Client: The target is a DUF473 domain-containing protein from Archaeoglobi, possibly just one domain of it, and I have a 63-residue minibinder to start from.

Target sequence: MKCLVLTGISRNVIEELMRRNIRTIELRSAHNVATALKAEPGDCVFLTPARINDLGRGVSGLVAEVRGKEVMSQSLFYQSPSYIEESELTVVRLMLKPKSLGRLVQVKRGAFLETIEGDVVEMSYFDAR

Starting binder: QRWRRILRLADFLRRFLEENDRGIYDDRDDDYPADRFYLYVTPEGEIYLIVRGRLFRIRLRPQ

Modelled complex:
């Protein structure tokens, strides 16, 4: 199945999602923000603690469904004697519902900002502990 | 000259992040060296900077 891939996700966050029915995560890293901007409710995401440079076939992670998205932007102003520069910092919050454990089969990186997609094979969903 | 504006802005954003972007996050990707930035320009002329792993969209106004 095709998923948007989110990297560097804290192991504690992944574990909490596995125990809960739904949780919101806040994405701040540039690659994850760029990837998450493409997400829509109903899409599947693959969450892994693996860093972007460690992605590849066989990487394990959590498959979750996007239940909501909030894009938050903050404007920053750099002032000089002759001009003002505006910068916009973007953060994305995704409300996620966990589905299953999975492994990456293939990774596809976008040309712009290295947005990340992957082909994922689903495995067993949450072992109760 | 335009490059100098970008360098000053990148340095300002780096300092902002050093002062304000602390703590533990839900995601963390440390592949971005702290002393570097990355520049992307779209075909439409939009400018993006990645500074300390954070994504900024910027607009440079003509003088």
């Amino acid at each position: 199945m095709k998923c948007l891939v989110l990297t560097g996700i804290s192991r504690n966050v992944i574990e909490e999602l596995m125990r809960r029915n739904i949780r919101t995560i806040e994405l701040r890293s540039a690659h994850n923000v760029a990837t998450a901007l493409k997400a829509e409710p109903g899409d599947c995401v693959f969450l892994t603690p693996a860093r972007i440079n460690d992605l590849g076939r066989g990487v394990s992670g959590l498959v979750a469904e996007v239940r909501g998205k909030e894009v938050m932007s903050q404007s920053l102003f750099y002032q000089s004697p002759s001009y003002i520069e505006e910068s916009e910092l973007t953060v994305v919050r995704l409300m996620l519902k966990p589905k299953s454990l999975g492994r990456l089969v293939q990774v596809k990186r976008g040309a712009f900002l290295e947005t990340i997609e992957g082909d994922v094979v689903e495995m067993s969903y949450f072992d109760a502990r | 000259q335009r490059w100098r504006r970008i360098l000053r802005l990148a340095d300002f954003l780096r300092r902002f992040l050093e002062e304000n972007d602390r703590g533990i996050y839900d995601d963390r990707d440390d592949d971005y060296p702290a002393d570097r930035f990355y520049l992307y320009v779209t075909p439409e002329g939009e400018i993006y900077l990645i500074v300390r792993g954070r994504l900024f969209r910027i607009r440079l106004r003509p003088q």

What is the site like?

Consultant: It spans a set of strands, including the target's Gln74 to Tyr78 and Ile84 to Val91, the start of a helix at Ala30, and nearby loops. Every structure and outcome we discuss is computed, and none is measured. Each round changes the best design so far, which I call the parent.

Client: What happens with binder Arg8 to Glu and Ile58 to Val?

Consultant: The pair performs about like the parent in silico, so the parent stays. In the binder's helix, Glu8 still lies against target Tyr78 and hydrogen-bonds to it instead of Tyr83. In the third strand, the smaller Val58 only grazes target Ser87, where isoleucine packs.

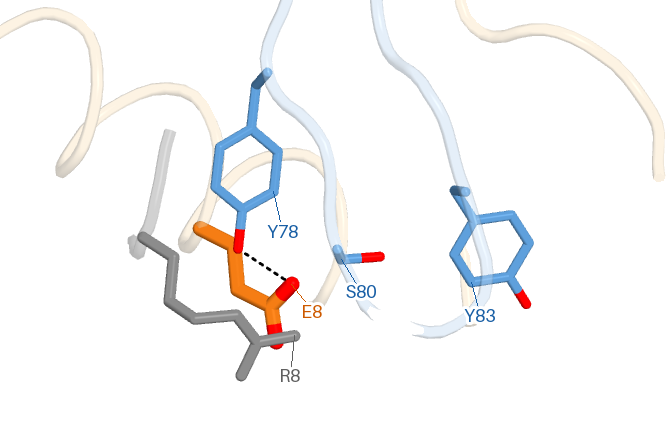
Arg8 to Glu, with the old side chain gray, the new one orange, and target Tyr78, Ser80 and Tyr83 blue. Dashes in these pictures mark polar contacts in a single prediction; the text goes by what most predictions agree on, which may be fewer bonds.

Client: And Leu55 to Asp?

Consultant: It underperforms badly in silico. Leu55, in the third strand, rests against target Ala30 and Leu113 and pairs its backbone with Thr90. The variant has no reliable predicted placement, probably because burying a charge in that nonpolar patch is costly.

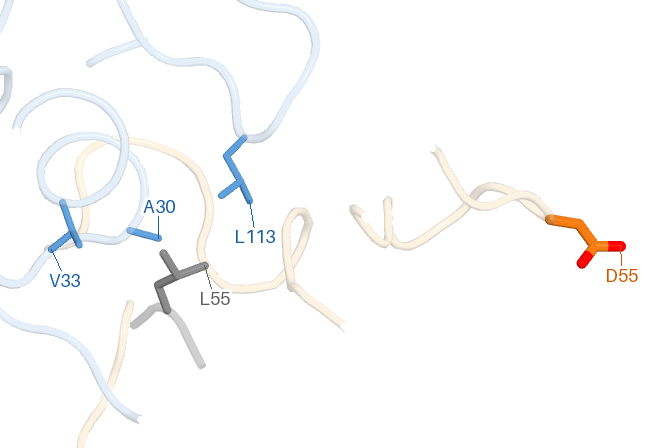
Leu55 to Asp, overlaid on the parent's pose, near target Ala30, Val33 and Leu113.

Client: What about Tyr25 to Trp with Leu55 to Trp?

Consultant: They roughly match the parent in silico and are not kept. Trp25, in the binder's long loop, adds target Ser29 to its contact with Arg28. Trp55 reaches target Val33 and Ala34 as well as Ala30 and Leu113, but loses the backbone bond to Thr90. The patch seems to have room for a large ring.

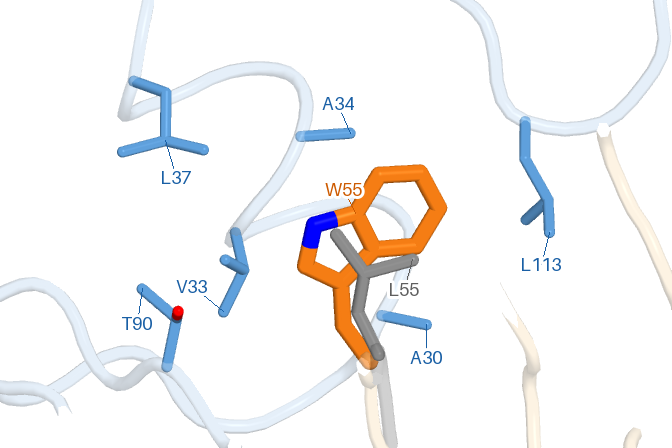
Leu55 to Trp among target Ala30, Val33, Ala34 and Leu113.

Client: Suppose we combine Arg8 to Ala, Asp11 to Ala, Phe12 to Trp and Asp26 to Ala.

Consultant: This set outperforms the parent in silico and replaces it. In the helix, Trp12 covers target Leu76 as well as Phe77 and Tyr78, Ala8 gives up most of arginine's contacts, and position 11 has no lasting contact either way. In the loop, Ala26 loses a salt bridge to target Arg23 but stays against Val13 and Ile25, and its backbone now pairs with both Ser10 and Glu26. Broader packing and backbone pairing may both help, though no single change can take the credit.

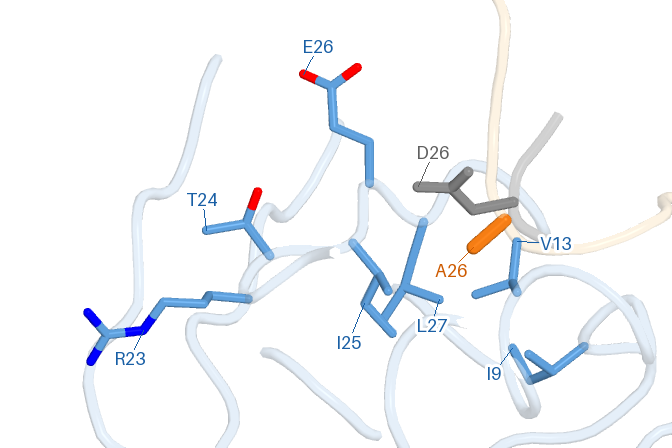
Asp26 to Ala beside target Val13, Arg23, Ile25 and Glu26.

Client: How do Asp30 to Gln and Tyr32 to Leu fare?

Consultant: They underperform in silico. Gln30 lacks the aspartate's salt bridge to target Arg51, and Leu32 loses the tyrosine's hydrogen bonds to target His31. Either loss of a polar loop contact could be responsible.

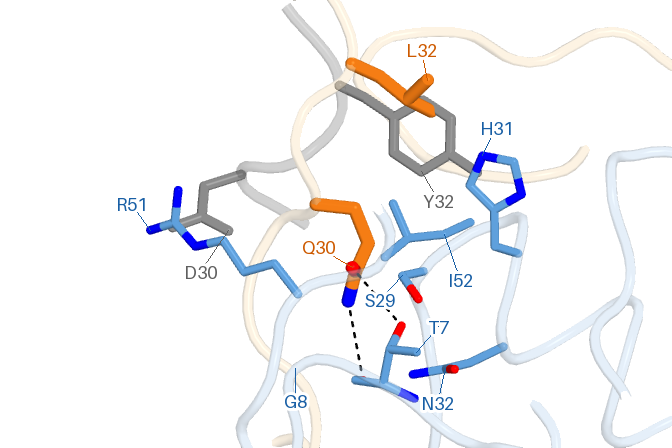
Tyr32 to Leu and Asp30 to Gln near target His31, Asn32 and Arg51.

Client: What does Leu13 to Asn do?

Consultant: In silico, it underperforms by a wide margin. Leu13 packs from the helix onto target Ser87, whereas Asn13 meets Gln74 and Leu89 in a shifted pose. Binder Leu9 also comes away from target Tyr78 and Glu85. I infer that the nonpolar leucine helps seat the helix.

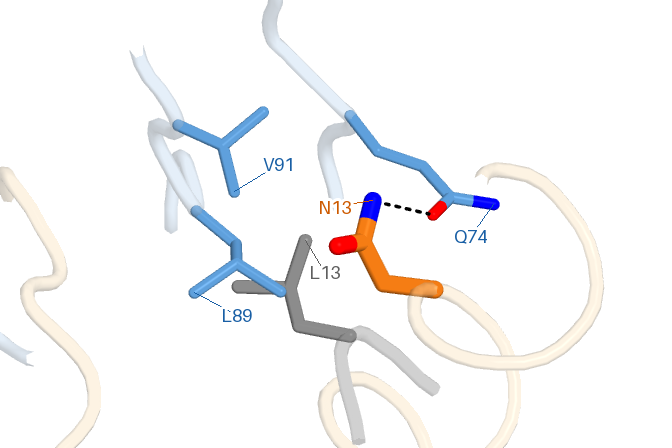
Leu13 to Asn, with the old binder overlaid on the new pose, near target Gln74, Leu89 and Val91.

Client: Take Arg5 to Val, Asp27 to Leu, Tyr40 to Met and Ile58 to Tyr together.

Consultant: That round underperforms severely in silico, and its pose is too uncertain to read. In the parent, Arg5 forms a salt bridge with target Glu85, Asp27 hydrogen-bonds to target Arg28, Ser29 and Asn32, Tyr40 lies on target Phe112 and Leu113, and Ile58 meets target Ser87. Leucine cannot make aspartate's side-chain bonds, but any of the four changes could contribute.

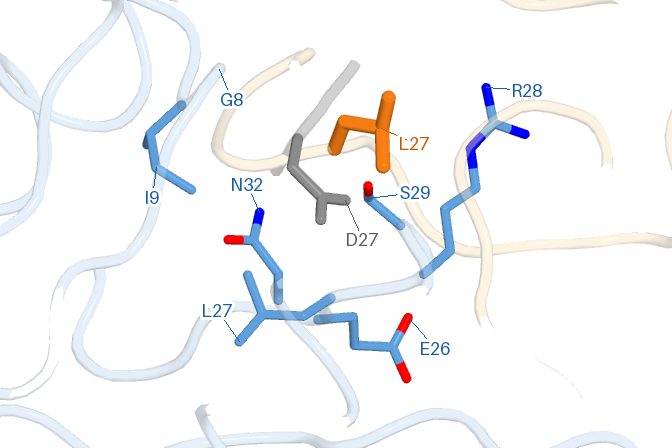
Asp27 to Leu, overlaid on the parent's pose, near target Leu27, Arg28, Ser29 and Asn32.

Client: And the binder's Arg28 to Asp with Asp29 to Ile?

Consultant: The pair outperforms in silico and becomes the parent. Binder Arg28 holds a positive charge near target Arg51; aspartate removes that likely repulsion and keeps the backbone bond to target Gly8. Ile29 trades a salt bridge with target Arg28 for packing against that residue and Ser29. Charge relief is a plausible reason, but this round doesn't separate the two changes.

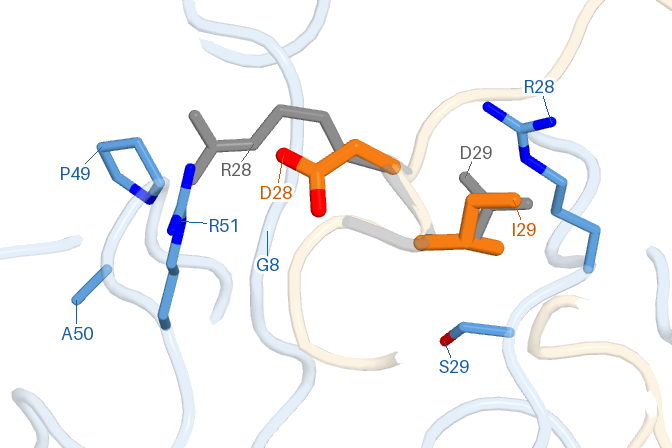
Binder Arg28 to Asp and Asp29 to Ile beside target Gly8, Arg28, Ser29 and Arg51.

Client: What comes of Arg5 to Tyr and Tyr25 to Asn?

Consultant: They underperform heavily in silico, leaving no trustworthy pose. The parent's Arg5 touches target Tyr83 and pairs its charge with Glu85, while Tyr25 spreads over target Glu26, Arg28 and Val91. Losing the charge, the ring or both may be to blame.

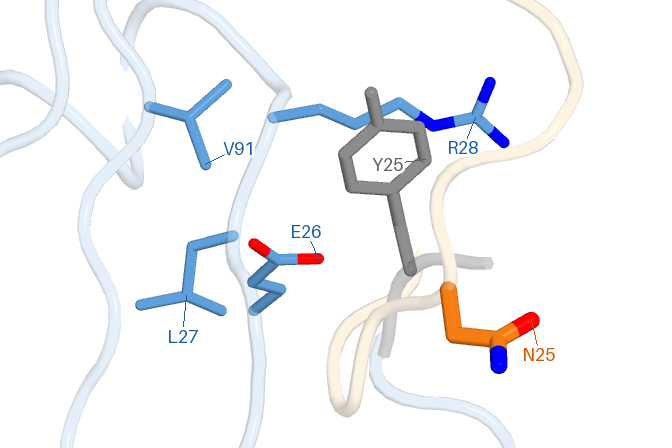
Tyr25 to Asn, overlaid on the parent's pose, near target Glu26, Arg28 and Val91.

Client: How about Asp28 to Tyr alone?

Consultant: Tyrosine underperforms in silico. It keeps the backbone bond to target Gly8 but packs against Ser10 and Arg51, and binder Asp30 loses its own packing on that arginine. A small acidic residue seems better suited to this positive neighborhood.

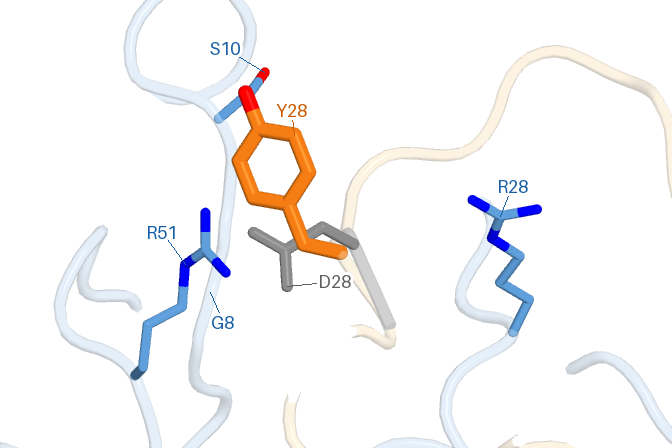
Binder Asp28 to Tyr with target Gly8, Ser10, Arg28 and Arg51.

Client: Leu39 to Pro?

Consultant: That underperforms in silico too. Neither residue makes a lasting contact with the target, so the interface offers no explanation. Proline lacks a backbone amide hydrogen and may disturb the binder's first strand.

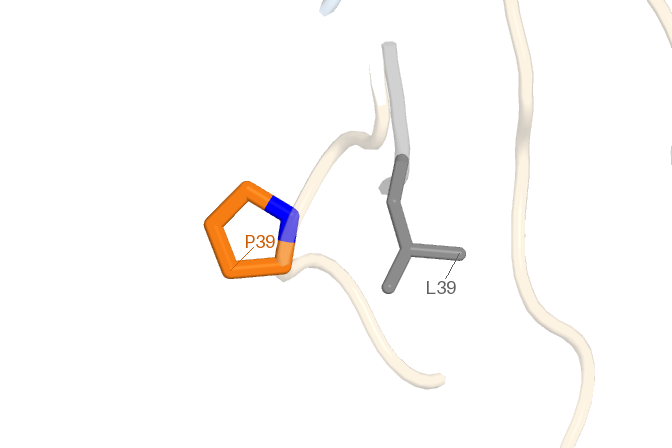
Leu39 to Pro, with the old binder overlaid on the new pose and no target residue close enough to draw.

Client: What about Ala8 to Lys with Leu55 to Asn?

Consultant: The combination underperforms the parent in silico. Lys8 only brushes target Tyr78 and Tyr83, whereas this parent's Ala8 packs against Tyr78. Asn55 keeps target Ala30 but loses Leu113 and the backbone bond to Thr90. Like the aspartate result, this suggests that polarity suits position 55 poorly, although Lys8 may share the blame.

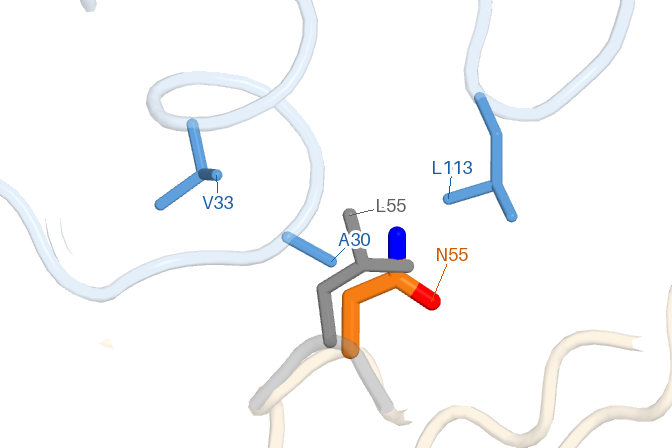
Leu55 to Asn beside target Ala30, Val33 and Leu113.

Client: And Asp27 to Ser with Arg57 to Tyr?

Consultant: Here the design greatly underperforms in silico. Ser27 leaves the aspartate's hydrogen-bond network at target Arg28, Ser29 and Asn32, and pairs with the backbone of Ser10 and Glu26, as binder Ala26 does in the parent. The loop appears to slip by one residue. In the third strand, Tyr57 keeps the backbone bond to target Glu88 but loses the salt bridge, which may add to the cost.

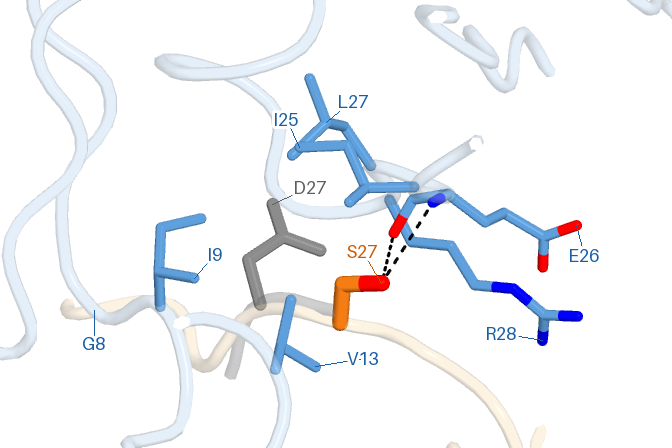
Asp27 to Ser near target Val13, Glu26, Leu27 and Arg28.

Client: What does Asp27 to Tyr do by itself?

Consultant: It underperforms sharply in silico. Tyr27 moves to target Ser10, Val13, Ile25 and Glu26, while binder Asp28 takes over the bonds to the backbone of target Arg28 and Ser29. Binder Tyr25 loses its packing. This isolates position 27, and suggests that the site draws in an aspartate even at the price of displacing the loop.

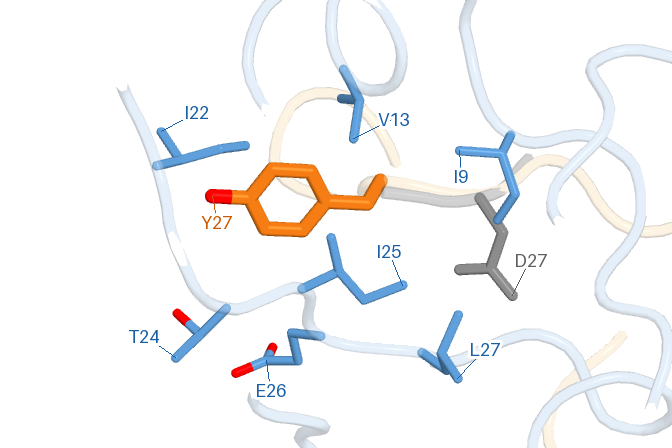
Asp27 to Tyr near target Val13, Ile25 and Glu26.

Client: Consider Leu9 to Val, Leu17 to Ile, Asp27 to Ser and Asp31 to Phe.

Consultant: Together they underperform by a large margin in silico. Ser27 and Asp28 show a similar slip, and Tyr25 again loses its packing. Phe31 only skims target Arg51, where aspartate contacts both Arg51 and Ile52. In the helix, Val9 keeps leucine's partners and Ile17 loses a marginal touch on target Leu89. The loop is my main suspect, though the changes are not separated.

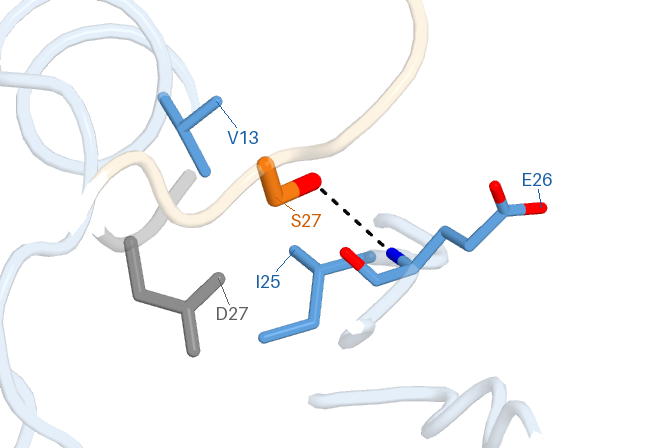
Asp27 to Ser, with the old binder overlaid on the new pose, near target Val13, Ile25 and Glu26.

Client: How does Leu55 to Val compare?

Consultant: It is about level with the parent in silico, so leucine stays. Val55 packs against target Ala30 and Val33, without the Leu113 contact or the Thr90 backbone bond. Since tryptophan is also tolerated, nonpolar character seems to matter more here than size.

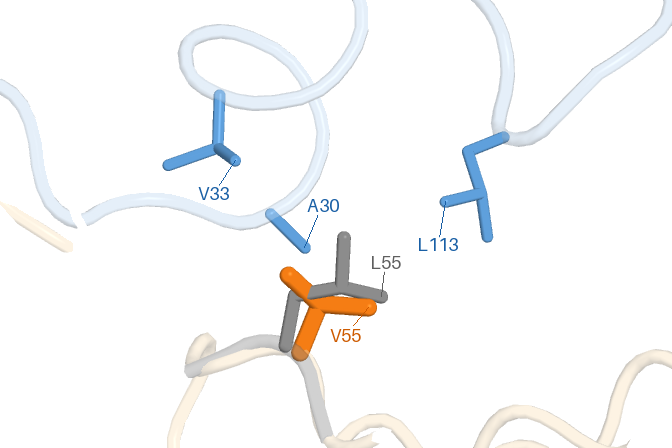
Leu55 to Val beside target Ala30, Val33 and Leu113.

Client: And Gly53 to Lys?

Consultant: Lysine underperforms markedly in silico, falling far behind the parent. In this turn before the third strand, the backbone bond to target Ala30 survives, yet binder Tyr25 loses target Glu26 and Val91, and Asp27 loses a bond to target Arg28. The local contact doesn't explain it; the turn may need glycine's small size or backbone freedom.

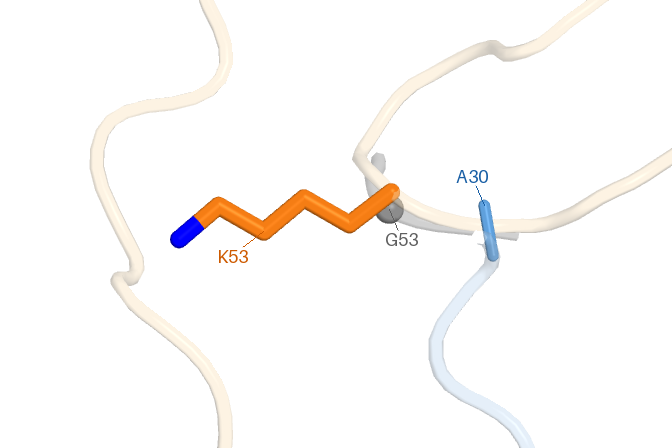
Gly53 to Lys next to target Ala30.

Client: What of Ala26 to Leu with Asp27 to Glu?

Consultant: In silico, that pair underperforms severely. Leu26 loses alanine's backbone pairing and its packing on target Val13 and Ile25. Glu27 moves into that spot and forms a salt bridge with target Arg23, while binder Asp28 again fills in and Tyr25 loses its packing. Keeping the charge is not enough here, perhaps because glutamate is too long or leucine too bulky.

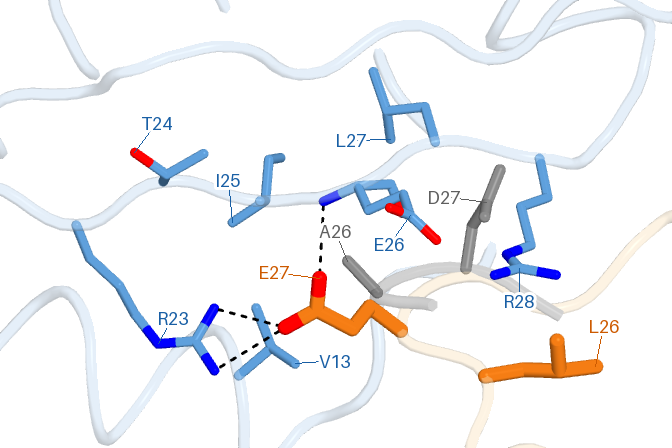
Asp27 to Glu and Ala26 to Leu near target Val13, Arg23, Glu26 and Arg28.

Client: What happens with Phe16 to Trp?

Consultant: It outperforms the parent in silico and is kept. From the helix, Trp16 holds phenylalanine's contact with target Leu76 and also reaches Gln74. The gain belongs to this one change, probably because the larger ring covers more of the target strand.

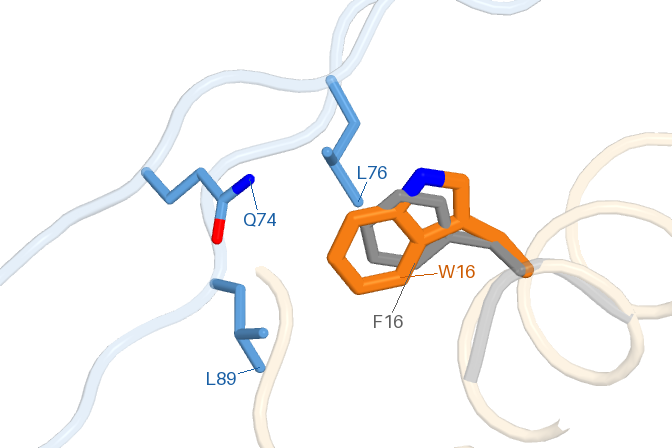
Phe16 to Trp beside target Gln74, Leu76 and Leu89.

Client: Which design is best overall?

Consultant: The one carrying Arg8 to Ala, Asp11 to Ala, Phe12 to Trp, Phe16 to Trp, Asp26 to Ala, Arg28 to Asp and Asp29 to Ile. It far outperforms the start in silico, and its interface is predicted with confidence.

Its sequence: QRWRRILALAAWLRRWLEENDRGIYADDIDDYPADRFYLYVTPEGEIYLIVRGRLFRIRLRPQ

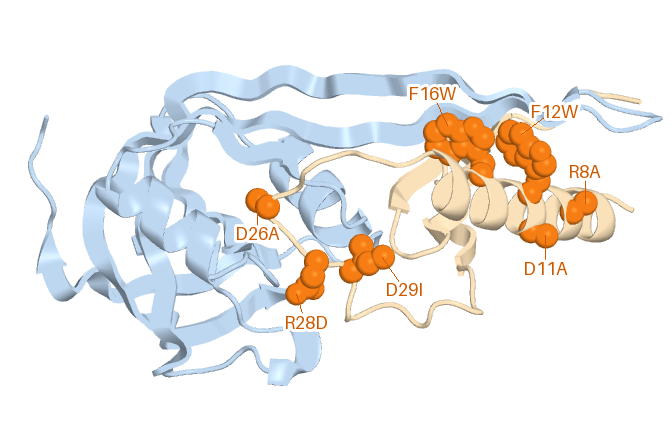
The whole final complex, with the target pale blue, the binder pale orange, and side chains that differ from the start as orange spheres.

Client: So what does this target want from a binder?

Consultant: In the helix, the predictions favor large aromatics at 12 and 16 over the target's Gln74 to Tyr78 strand, with the clearest evidence for Trp16, and leucine at 13. Arg5 pairs with target Glu85, though it is never changed alone.

In the long loop, they favor Asp27 above all, hydrogen-bonded to target Arg28, Ser29 and Asn32. Around it, the favored design has an aromatic at 25, alanine at 26, isoleucine at 29, acidic residues at 28, 30 and 31 near target Arg51, and Tyr32 on target His31. Most of that support comes from combined changes.

In the third strand, they favor backbone pairing with target Glu86 and Glu88, and a nonpolar residue at 55 against target Ala30, with glycine in the preceding turn at 53. They disfavor replacing Asp27, a polar or charged residue at 55, asparagine at 13, tyrosine at 28, lysine at 53 and proline at 39.